# Nanobody designs against a Stage 0 sporulation protein A homolog

The target is a Stage 0 sporulation protein A homolog from Eubacteriales.

Target sequence: MIDAKYILVVEDNDKNLRLLKDFLESQGYTVQAAKSGRECLDLAAACNPGLILMDIQMPDIDGITVTNLLKKEEKTAQIPIVAITAMVMKGDKERILQSGCDGYLEKPVKFDLLLEMVQKWF

Starting nanobody, numbered sequentially along the chain: QVQLQESGGGLVQAGGSLRLSCAASAANFSEYYMGWYRQAPGKERAAAAAADPGGYTYAADSVKGRFTISRDNAKNTVYLQMNSLKPEDTAVYYCAADYWDPDGDEYWGQGTQVTVSS

Predicted complex (target, then binder):
């Protein structure tokens, strides 16, 4: 049996989750959802996803903090993390990448750019 | 607020074609994700096709190659061209508009019935 790898989408908004999940599944990927930073930490540790798509702004723990925690923990440190961010001002891109994220996508997420990023890191 | 009005549904024989239209009342229509969803009797609503704000589109596997979504930002309208229709495509088809923001706004039309007879 070969363990299937999946994409963990971390997004607290149900509508945005649906948009991302529907698209990724249409492209043949298996997707699991986390609606909070805590849930992301729990699922990443328990299920070892092949890629995390991380909304930086979440109500419980911001995504930069979650990224730092995941990168510090041996069993999750190798999981690629692509940040999804509402705005990229001068300097924000560097801050996101310095947090340990492997890439970023600007909101609103464009399907072709999302697919490109998934193909690169998954 | 966004209001969506579907049109173009009806009865068609298997192998036939229909084109659905969805007129949207939205000041920033080009920024919306537009989609067609369908709900067959006794089943859950499922995505059939969608278009992002940049014009990238996809279709569900069950209709890929037969259904094509398109959008006309100048007319605030999205279309679903349905070819090679099968009885299994019988459903109420809904237009949906999603705006990406922290509150996750989504809007739905009332639906248009498509019936495909054998």
């Amino acid at each position: 049996m070969i363990d299937a790898k999946y994409i963990l989408v971390v997004e607290d908004n149900d509508k945005n989750l649906r948009l991302l999940k529907d698209f990724l599944e249409s492209q043949g990927y298996t997707v699991q959802a986390a609606k909070s930073g805590r849930e992301c930490l729990d699922l990443a540790a328990a299920c070892n996803p092949g890629l995390i798509l991380m909304d930086i702004q979440m109500p419980d723990i911001d995504g930069i903090t979650v990224t730092n925690l995941l990168k510090k923990e041996e069993k999750t440190a190798q999981i690629p993390i692509v940040a999804i961010t509402a705005m990229v001002m001068k300097g924000d891109k560097e801050r996101i990448l310095q947090s340990g994220c492997d890439g970023y996508l600007e909101k609103p997420v464009k399907f072709d750019l999302l697919l490109e990023m998934v193909q690169k890191w998954f | 607020q966004v209001q969506l009005q579907e049109s173009g549904g009806g009865l068609v024989q298997a192998g036939g074609s229909l084109r659905l239209s969805c007129a949207a009342s939205a000041a920033n229509f080009s920024e919306y994700y537009m989609g067609w969803y369908r709900q067959a009797p006794g089943k859950e609503r499922a995505a059939a096709a969608a278009a992002d704000p940049g014009g990238y589109t996809y279709a569900a596997d069950s209709v890929k190659g037969r259904f094509t979504i398109s959008r006309d930002n100048a007319k605030n309208t999205v279309y679903l061209q349905m070819n090679s229709l099968k009885p299994e495509d019988t459903a109420v088809y809904y237009c949906a508009a999603d705006y990406w923001d922290p509150d996750g706004d989504e809007y739905w039309g009332q639906g248009t019935q498509v019936t495909v007879s054998s």

Nothing here is measured: every structure and every effect on binding is a model's prediction.

## D52I

The binder with D52I is predicted to be a much weaker hit than the template, the best design so far. In CDR2, D52 rests against target F111 and hydrogen-bonds to its backbone, despite the like charge of target D112 nearby. Isoleucine removes that repulsion but cannot make the bond, and the design has no reliable pose. The bond may be worth more than the repulsion costs.

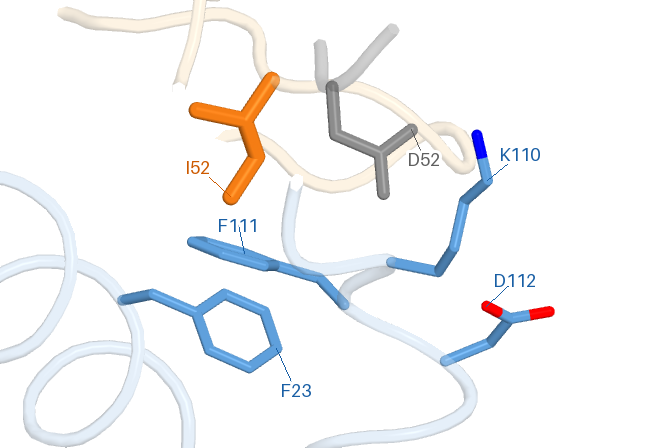
D52I near target K110, F111 and D112, with the old side chain gray, the new one orange and target residues blue. Dashes in these pictures mark polar contacts in a single prediction; a bond that most other predictions lack is treated as absent in the text.

## Y58F

After Y58F, the modelled interface is far less stable. Y58 in CDR2 lies against target F23, S26 and F111. Phenylalanine lacks only the hydroxyl, yet the binder can no longer be placed with confidence. Y58 shows no hydrogen bond to the target, so its contacts do not explain the loss.

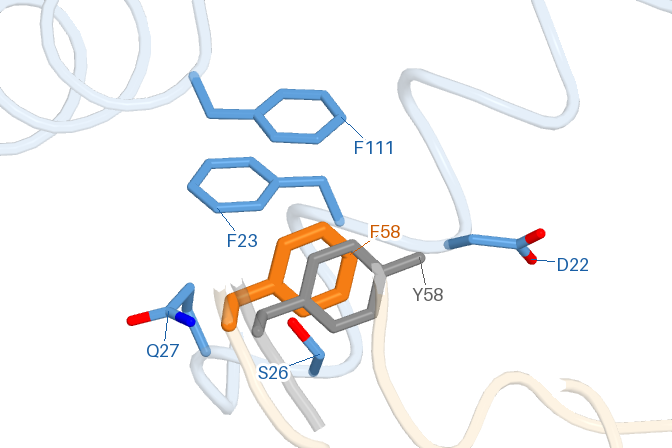
Y58F near target F23, S26 and F111.

## P53G + D103N + G104P

In the P53G + D103N + G104P variant, predicted recognition of the target is much poorer. In CDR2, G53 loses proline's slight contact with target K110. In CDR3, P104 presses closer to target N13 and K15, but the backbone hydrogen bonds from binder positions 102 and 103 to N13 disappear. Framework Y37 also loses its bond to target D22. Proline may distort the CDR3 turn, though its effect is not isolated.

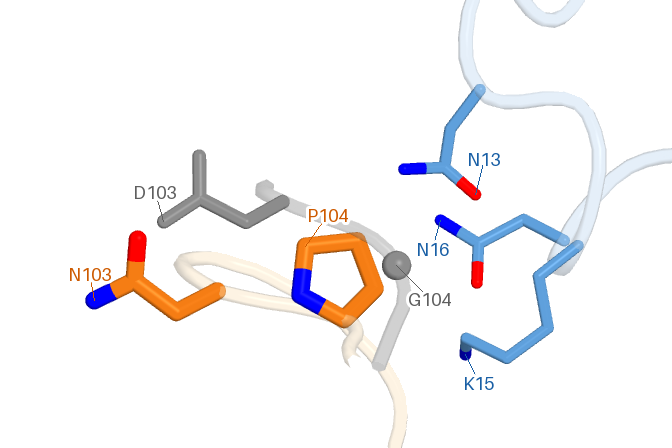
G104P and D103N near target N13, K15 and N16.

## Y58D + D98K + Y99I

With Y58D + D98K + Y99I, the binder is expected to bind more loosely. It adopts a different pose. D98 in CDR3 forms a salt bridge with target R18 and touches L19, whereas K98 pairs with the target's E106 and meets P108. D58 ends up near the like-charged target D92, and position 99 stays peripheral. Reversing the charge that faces R18 may help displace the binder.

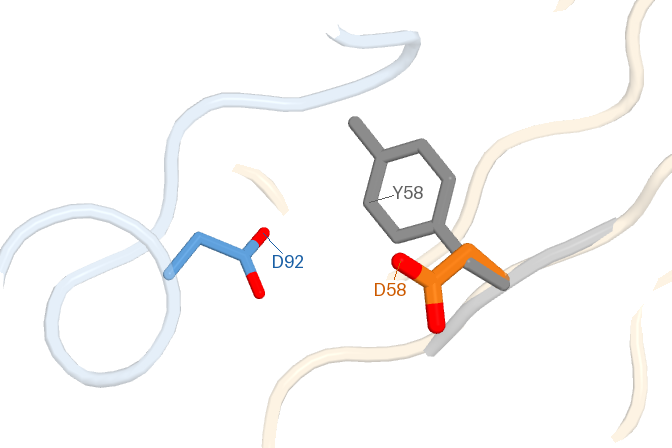
Y58D near target D92, with the template overlaid on the variant's pose.

## D52N + P102T + E106D

D52N + P102T + E106D is likely a major setback. No dependable pose emerges. The replacements affect the binder's hydrogen bonds to the target F111 backbone and N13, and its salt bridge from E106 in CDR3 to target R18. Asparagine changes the bonding pattern, threonine loosens the loop and aspartate shortens the reach, so any of them could contribute.

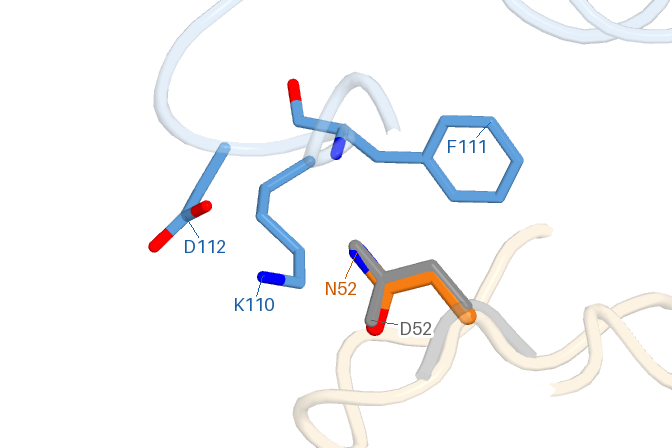
D52N near target K110, F111 and D112, with the variant overlaid on the template's pose.

## A51L + P53T + Y56M

If the binder undergoes A51L + P53T + Y56M, its complex is predicted to form far less readily. Binder A51 and P53 only graze target F111 and K110, while Y56 lies against F23, F111 and D112. The variant has no trustworthy placement. Losing the ring or reshaping CDR2 could be responsible.

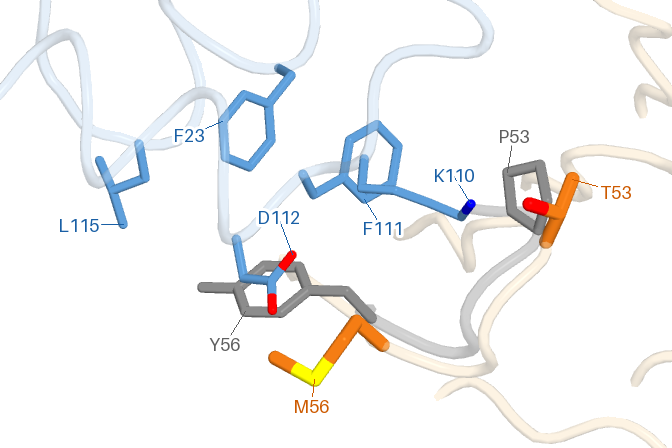
Y56M and P53T near target F23, K110, F111 and D112.

## Y58N

The binder with Y58N is a far weaker predicted hit than the template. A small polar amide replaces the ring beside target F23, S26 and F111, and the pose becomes uncertain. Asparagine is a poor chemical match for phenylalanines, but lost hydrophobic contact cannot be the whole explanation, because Y58F also fares badly.

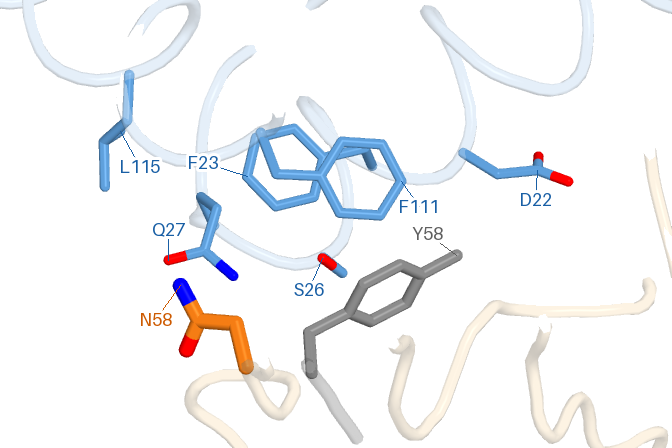
Y58N near target F23, S26 and F111.

## D101G

The modelled interface after D101G is more stable. D101 in CDR3 hydrogen-bonds to target N16 through its backbone, and G101 only brushes N13 and N16 in this model, so the contacts do not explain the gain. Glycine may ease the turn, or remove an acid that has no salt-bridge partner. This design becomes the template.

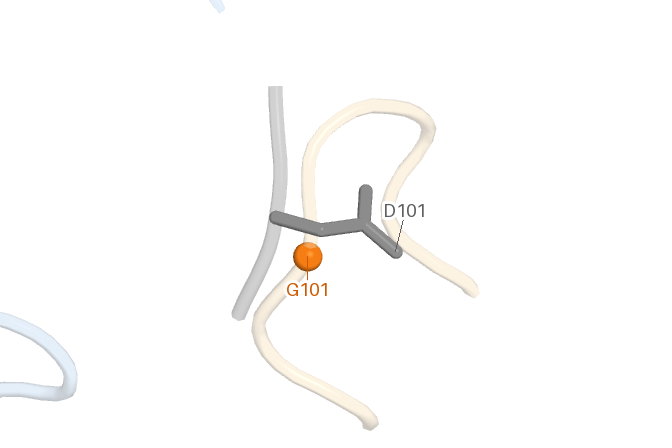
D101G, with no target residue close enough to be drawn.

## Y58A + W100Y + E106F

In the Y58A + W100Y + E106F variant, computed recognition of the target is better. A58 keeps only the contact with target F23, but binder A50 now meets F23 and F111, and Y56 reaches L115. The smaller side chain may let CDR2 settle closer.

In CDR3, Y100 occupies the same site as tryptophan, among target N16, L19, L20, K107, P108 and V109. F106 lies along target K15 and R18 without a salt bridge. Hydrogen bonds from binder Y37 to R18 and from D103 to N13 are lost. No single replacement can take the credit, and all three enter the template.

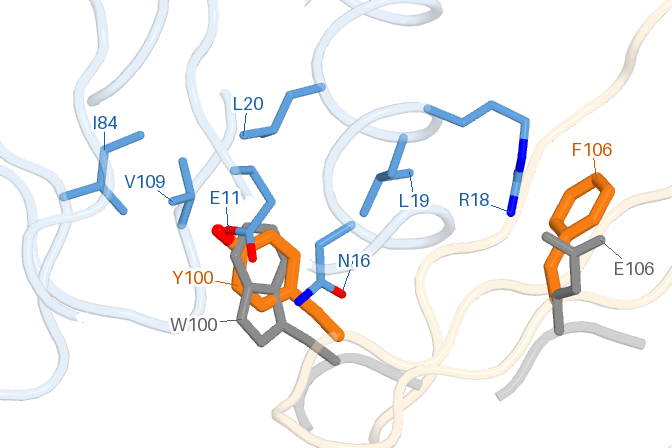
W100Y and E106F near target N16, R18, L19, L20 and V109.

## Y100W + D105E + F106E

Once Y100W + D105E + F106E is adopted, the binder is predicted to bind more tightly. W100 returns a larger ring to the same site, and E106 restores the salt bridge with target R18. Binder Y37 regains its bond to R18 while losing the one to D22, and D103 again bonds to target N13. E105, like the aspartate before it, only skims target K15.

The recovered polar contacts plausibly help, although the replacements are not tested separately. This design becomes the template, retaining A58 and G101.

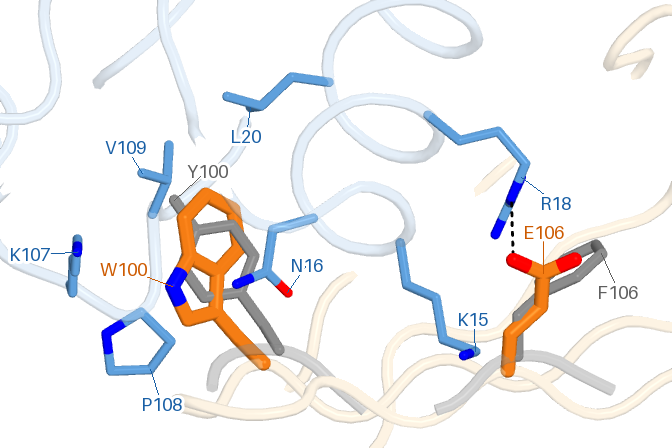
Y100W and F106E near target K15, R18, L20, P108 and V109.

## Y33H + Y56R + E106R

Y33H + Y56R + E106R is likely a severe setback. Y33 in CDR1 sits against target L19, P108 and F111 and hydrogen-bonds to the V109 backbone, which the shorter histidine may not reach. Binder R56 replaces a ring beside target F111 and L115, and R106 would face the positive K15 and R18. No credible pose remains to separate these effects.

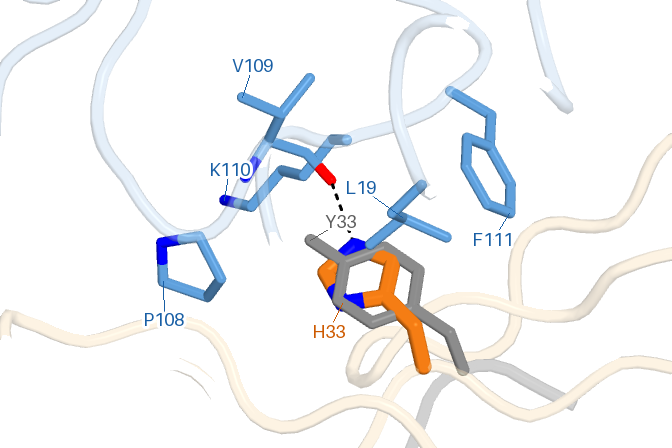
Y33H near target L19, P108, V109 and F111.

## Y33G

If the binder undergoes Y33G, the complex is expected to form much less readily. Glycine removes both the ring that covers target L19, P108 and F111 and the hydroxyl that reaches the V109 backbone, and the placement becomes unreliable. This single replacement marks Y33 as a likely anchor, without distinguishing ring from hydroxyl.

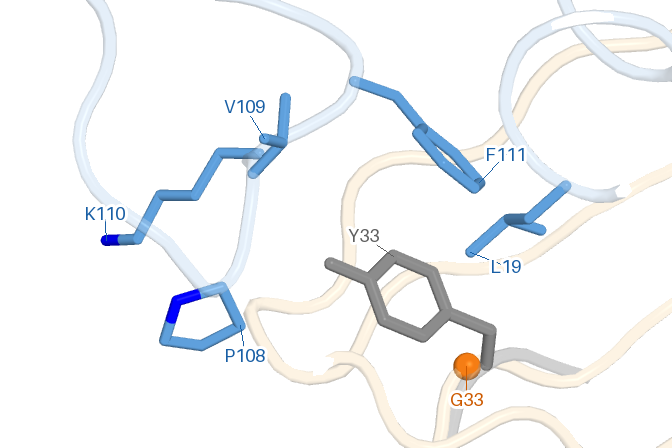
Y33G near target L19, P108, V109 and F111.

## Y33K + D103F + G104L

The binder with Y33K + D103F + G104L is computed to be a much weaker hit than the template. It finds no convincing pose. Lysine offers a charged, flexible chain to the hydrophobic patch at target L19, P108 and F111, while F103 and L104 add bulk to the turn beside target N13. Losing Y33 may be enough to explain the result.

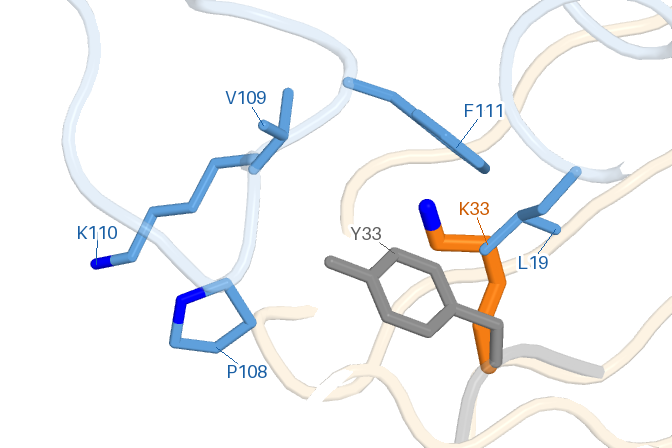
Y33K near target L19, P108 and F111, with the variant overlaid on the template's pose.

## D52I + D103Y + E106W

After D52I + D103Y + E106W, the interface is predicted to be far less stable. The binder's position is again unresolved. I52 cannot bond to the target F111 backbone, W106 cannot form a salt bridge with R18, and Y103 enlarges the turn at N13. D52I is already damaging alone in the starting design, so little can be inferred about the other two.

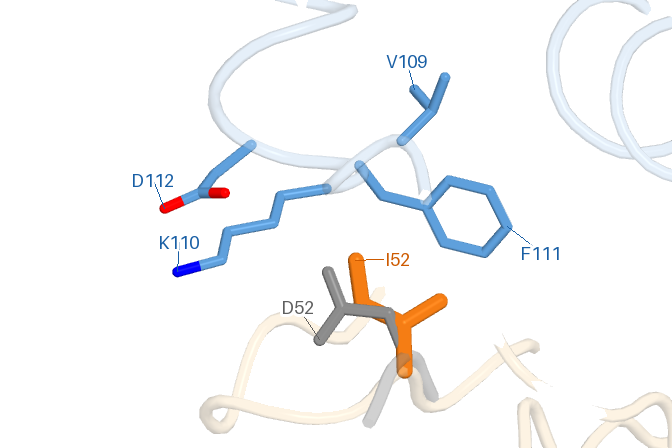
D52I near target K110, F111 and D112, with the variant overlaid on the template's pose.

## Y56R + Y99N + E106Q

In the Y56R + Y99N + E106Q variant, modelled recognition is much poorer. R56 gains a salt bridge with target D112, but approaches the positive K110 and gives up tyrosine's contacts with F111 and L115. Q106 touches target K15 but loses R18, as does binder Y37. N99 remains marginal beside target N16. The new salt bridge apparently cannot offset the losses.

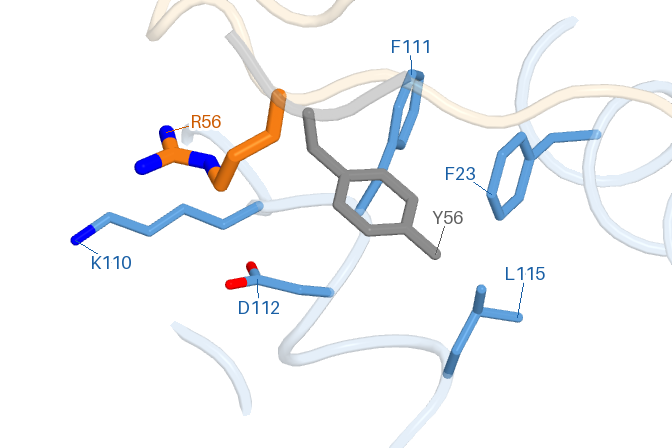
Y56R near target K110, F111, D112 and L115.

## Y33V + A50Q + E106D

With Y33V + A50Q + E106D, the binder is expected to bind far more loosely. The pose shifts, and V33 keeps only target P108. Q50 leaves target F23 and F111 and bonds to the backbones of M87 and K107, while D106 makes no lasting contact. Binder Y56 and A58 lose their contacts with L115 and F23. Glutamine may be too large and polar for the space alanine fills, though losing Y33 confounds that reading.

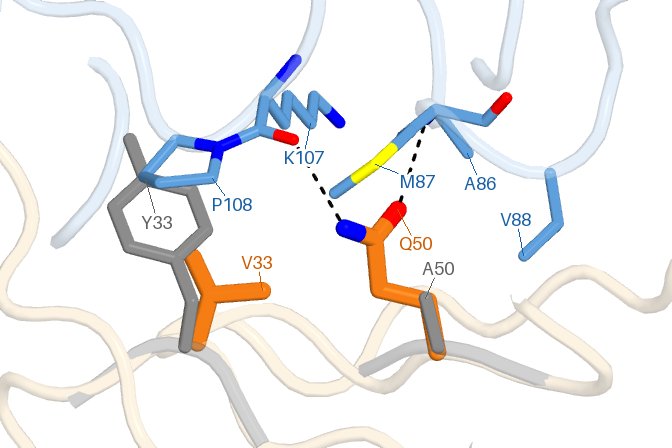
A50Q and Y33V near target M87, K107 and P108, with the template overlaid on the variant's pose.

## G101E + D103Y + E106I

G101E + D103Y + E106I is likely a large setback. In this template, the backbones of G101 and D103 bond to target N16 and N13, and both bonds vanish in the variant. I106 retains only target K15. Binder D98 also loses R18 and L19, and Y37 switches from R18 to D22. The CDR3 loop seems to lose its hold on this helix.

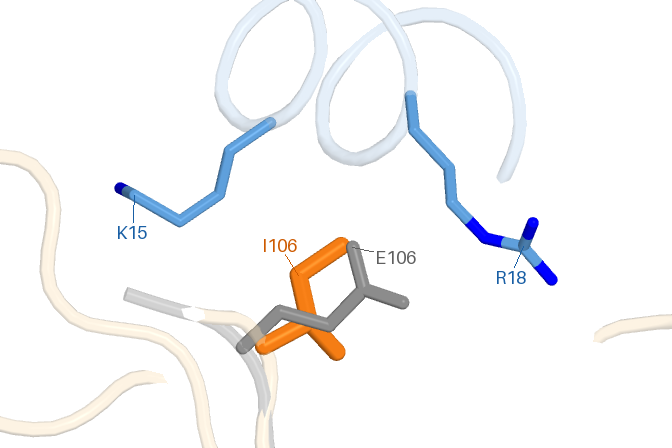
E106I near target K15 and R18.

## A50G + D98S + G101V

If the binder undergoes A50G + D98S + G101V, its complex is predicted to form far less readily. G50 lacks the methyl group that meets target F23 and F111. S98 still touches target L19 but forms no salt bridge with R18, and V101 loses the backbone bond to N16. Each replacement removes a contact, and the bond binder Y37 gains to target D22 seems too little compensation.

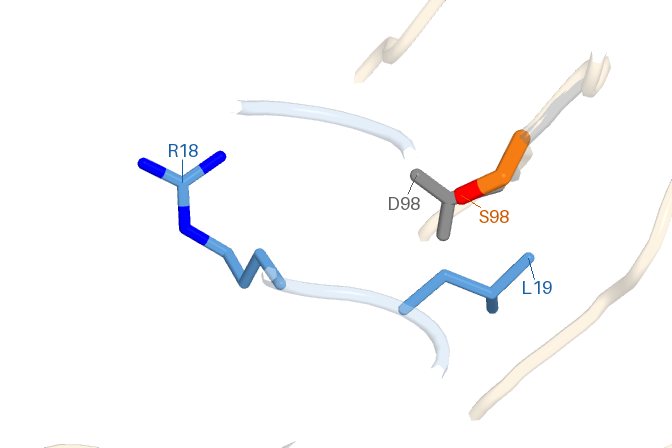
D98S near target R18 and L19.

## Y33G + W100I + E106R

The binder with Y33G + W100I + E106R is a far weaker predicted hit than the template. G33 hardly reaches target F111. I100 gains F111 and a backbone bond with V109, but loses K107 and P108. R106 pairs with target D22 while sitting close to the positive R18. The new contacts do not make up for the losses, among which Y33 alone could account for the decline.

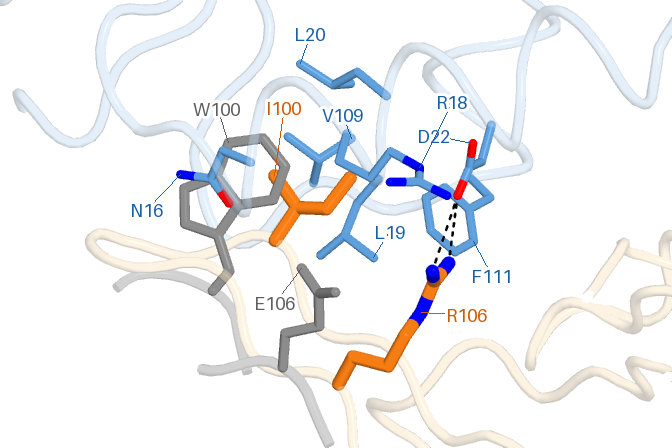
W100I and E106R near target R18, L19, D22, V109 and F111.

## The resulting design

The best design comes from Y100W + D105E + F106E and differs from the start by Y58A + D101G + D105E. It is predicted to bind far better than the starting nanobody, with a confidently modelled interface.

Final sequence: QVQLQESGGGLVQAGGSLRLSCAASAANFSEYYMGWYRQAPGKERAAAAAADPGGYTAAADSVKGRFTISRDNAKNTVYLQMNSLKPEDTAVYYCAADYWGPDGEEYWGQGTQVTVSS

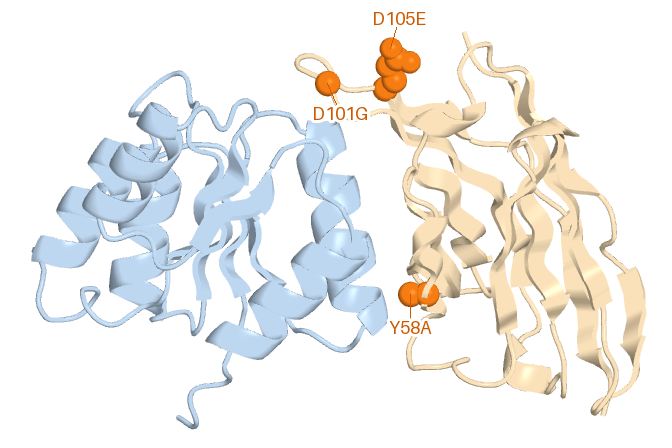
The final complex, with the target pale blue, the binder pale orange and the side chains that differ from the start as orange spheres.

## What the predictions favor

The predictions favor aromatic residues over the target's hydrophobic surface. Binder Y33 covers L19, P108 and F111 and bonds to the V109 backbone. W100 sits among target L19, L20, P108 and V109, where tyrosine also fits, and Y56 meets F111 and L115. Alanines at binder positions 50 and 58 suit the space beside target F23, with neighbouring A59 and D61 making backbone bonds to Q27 and S26. Both alanines are judged only from combined replacements.

Around this core, the models favor D52 against the target F111 backbone, and D98 and E106 opposite target R18, supported by Y37. Position 106 has some latitude, since phenylalanine appears there in one improved design. Glycine at 101 is preferred to aspartate, in a turn whose backbone bonds to target N13 and N16.

The changes to avoid are losing Y33, putting isoleucine at 52, and putting phenylalanine or asparagine at 58. On the weaker evidence of combined replacements, the predictions also disfavor removing the ring at 56, placing positive charges opposite target R18, and crowding the CDR3 turn.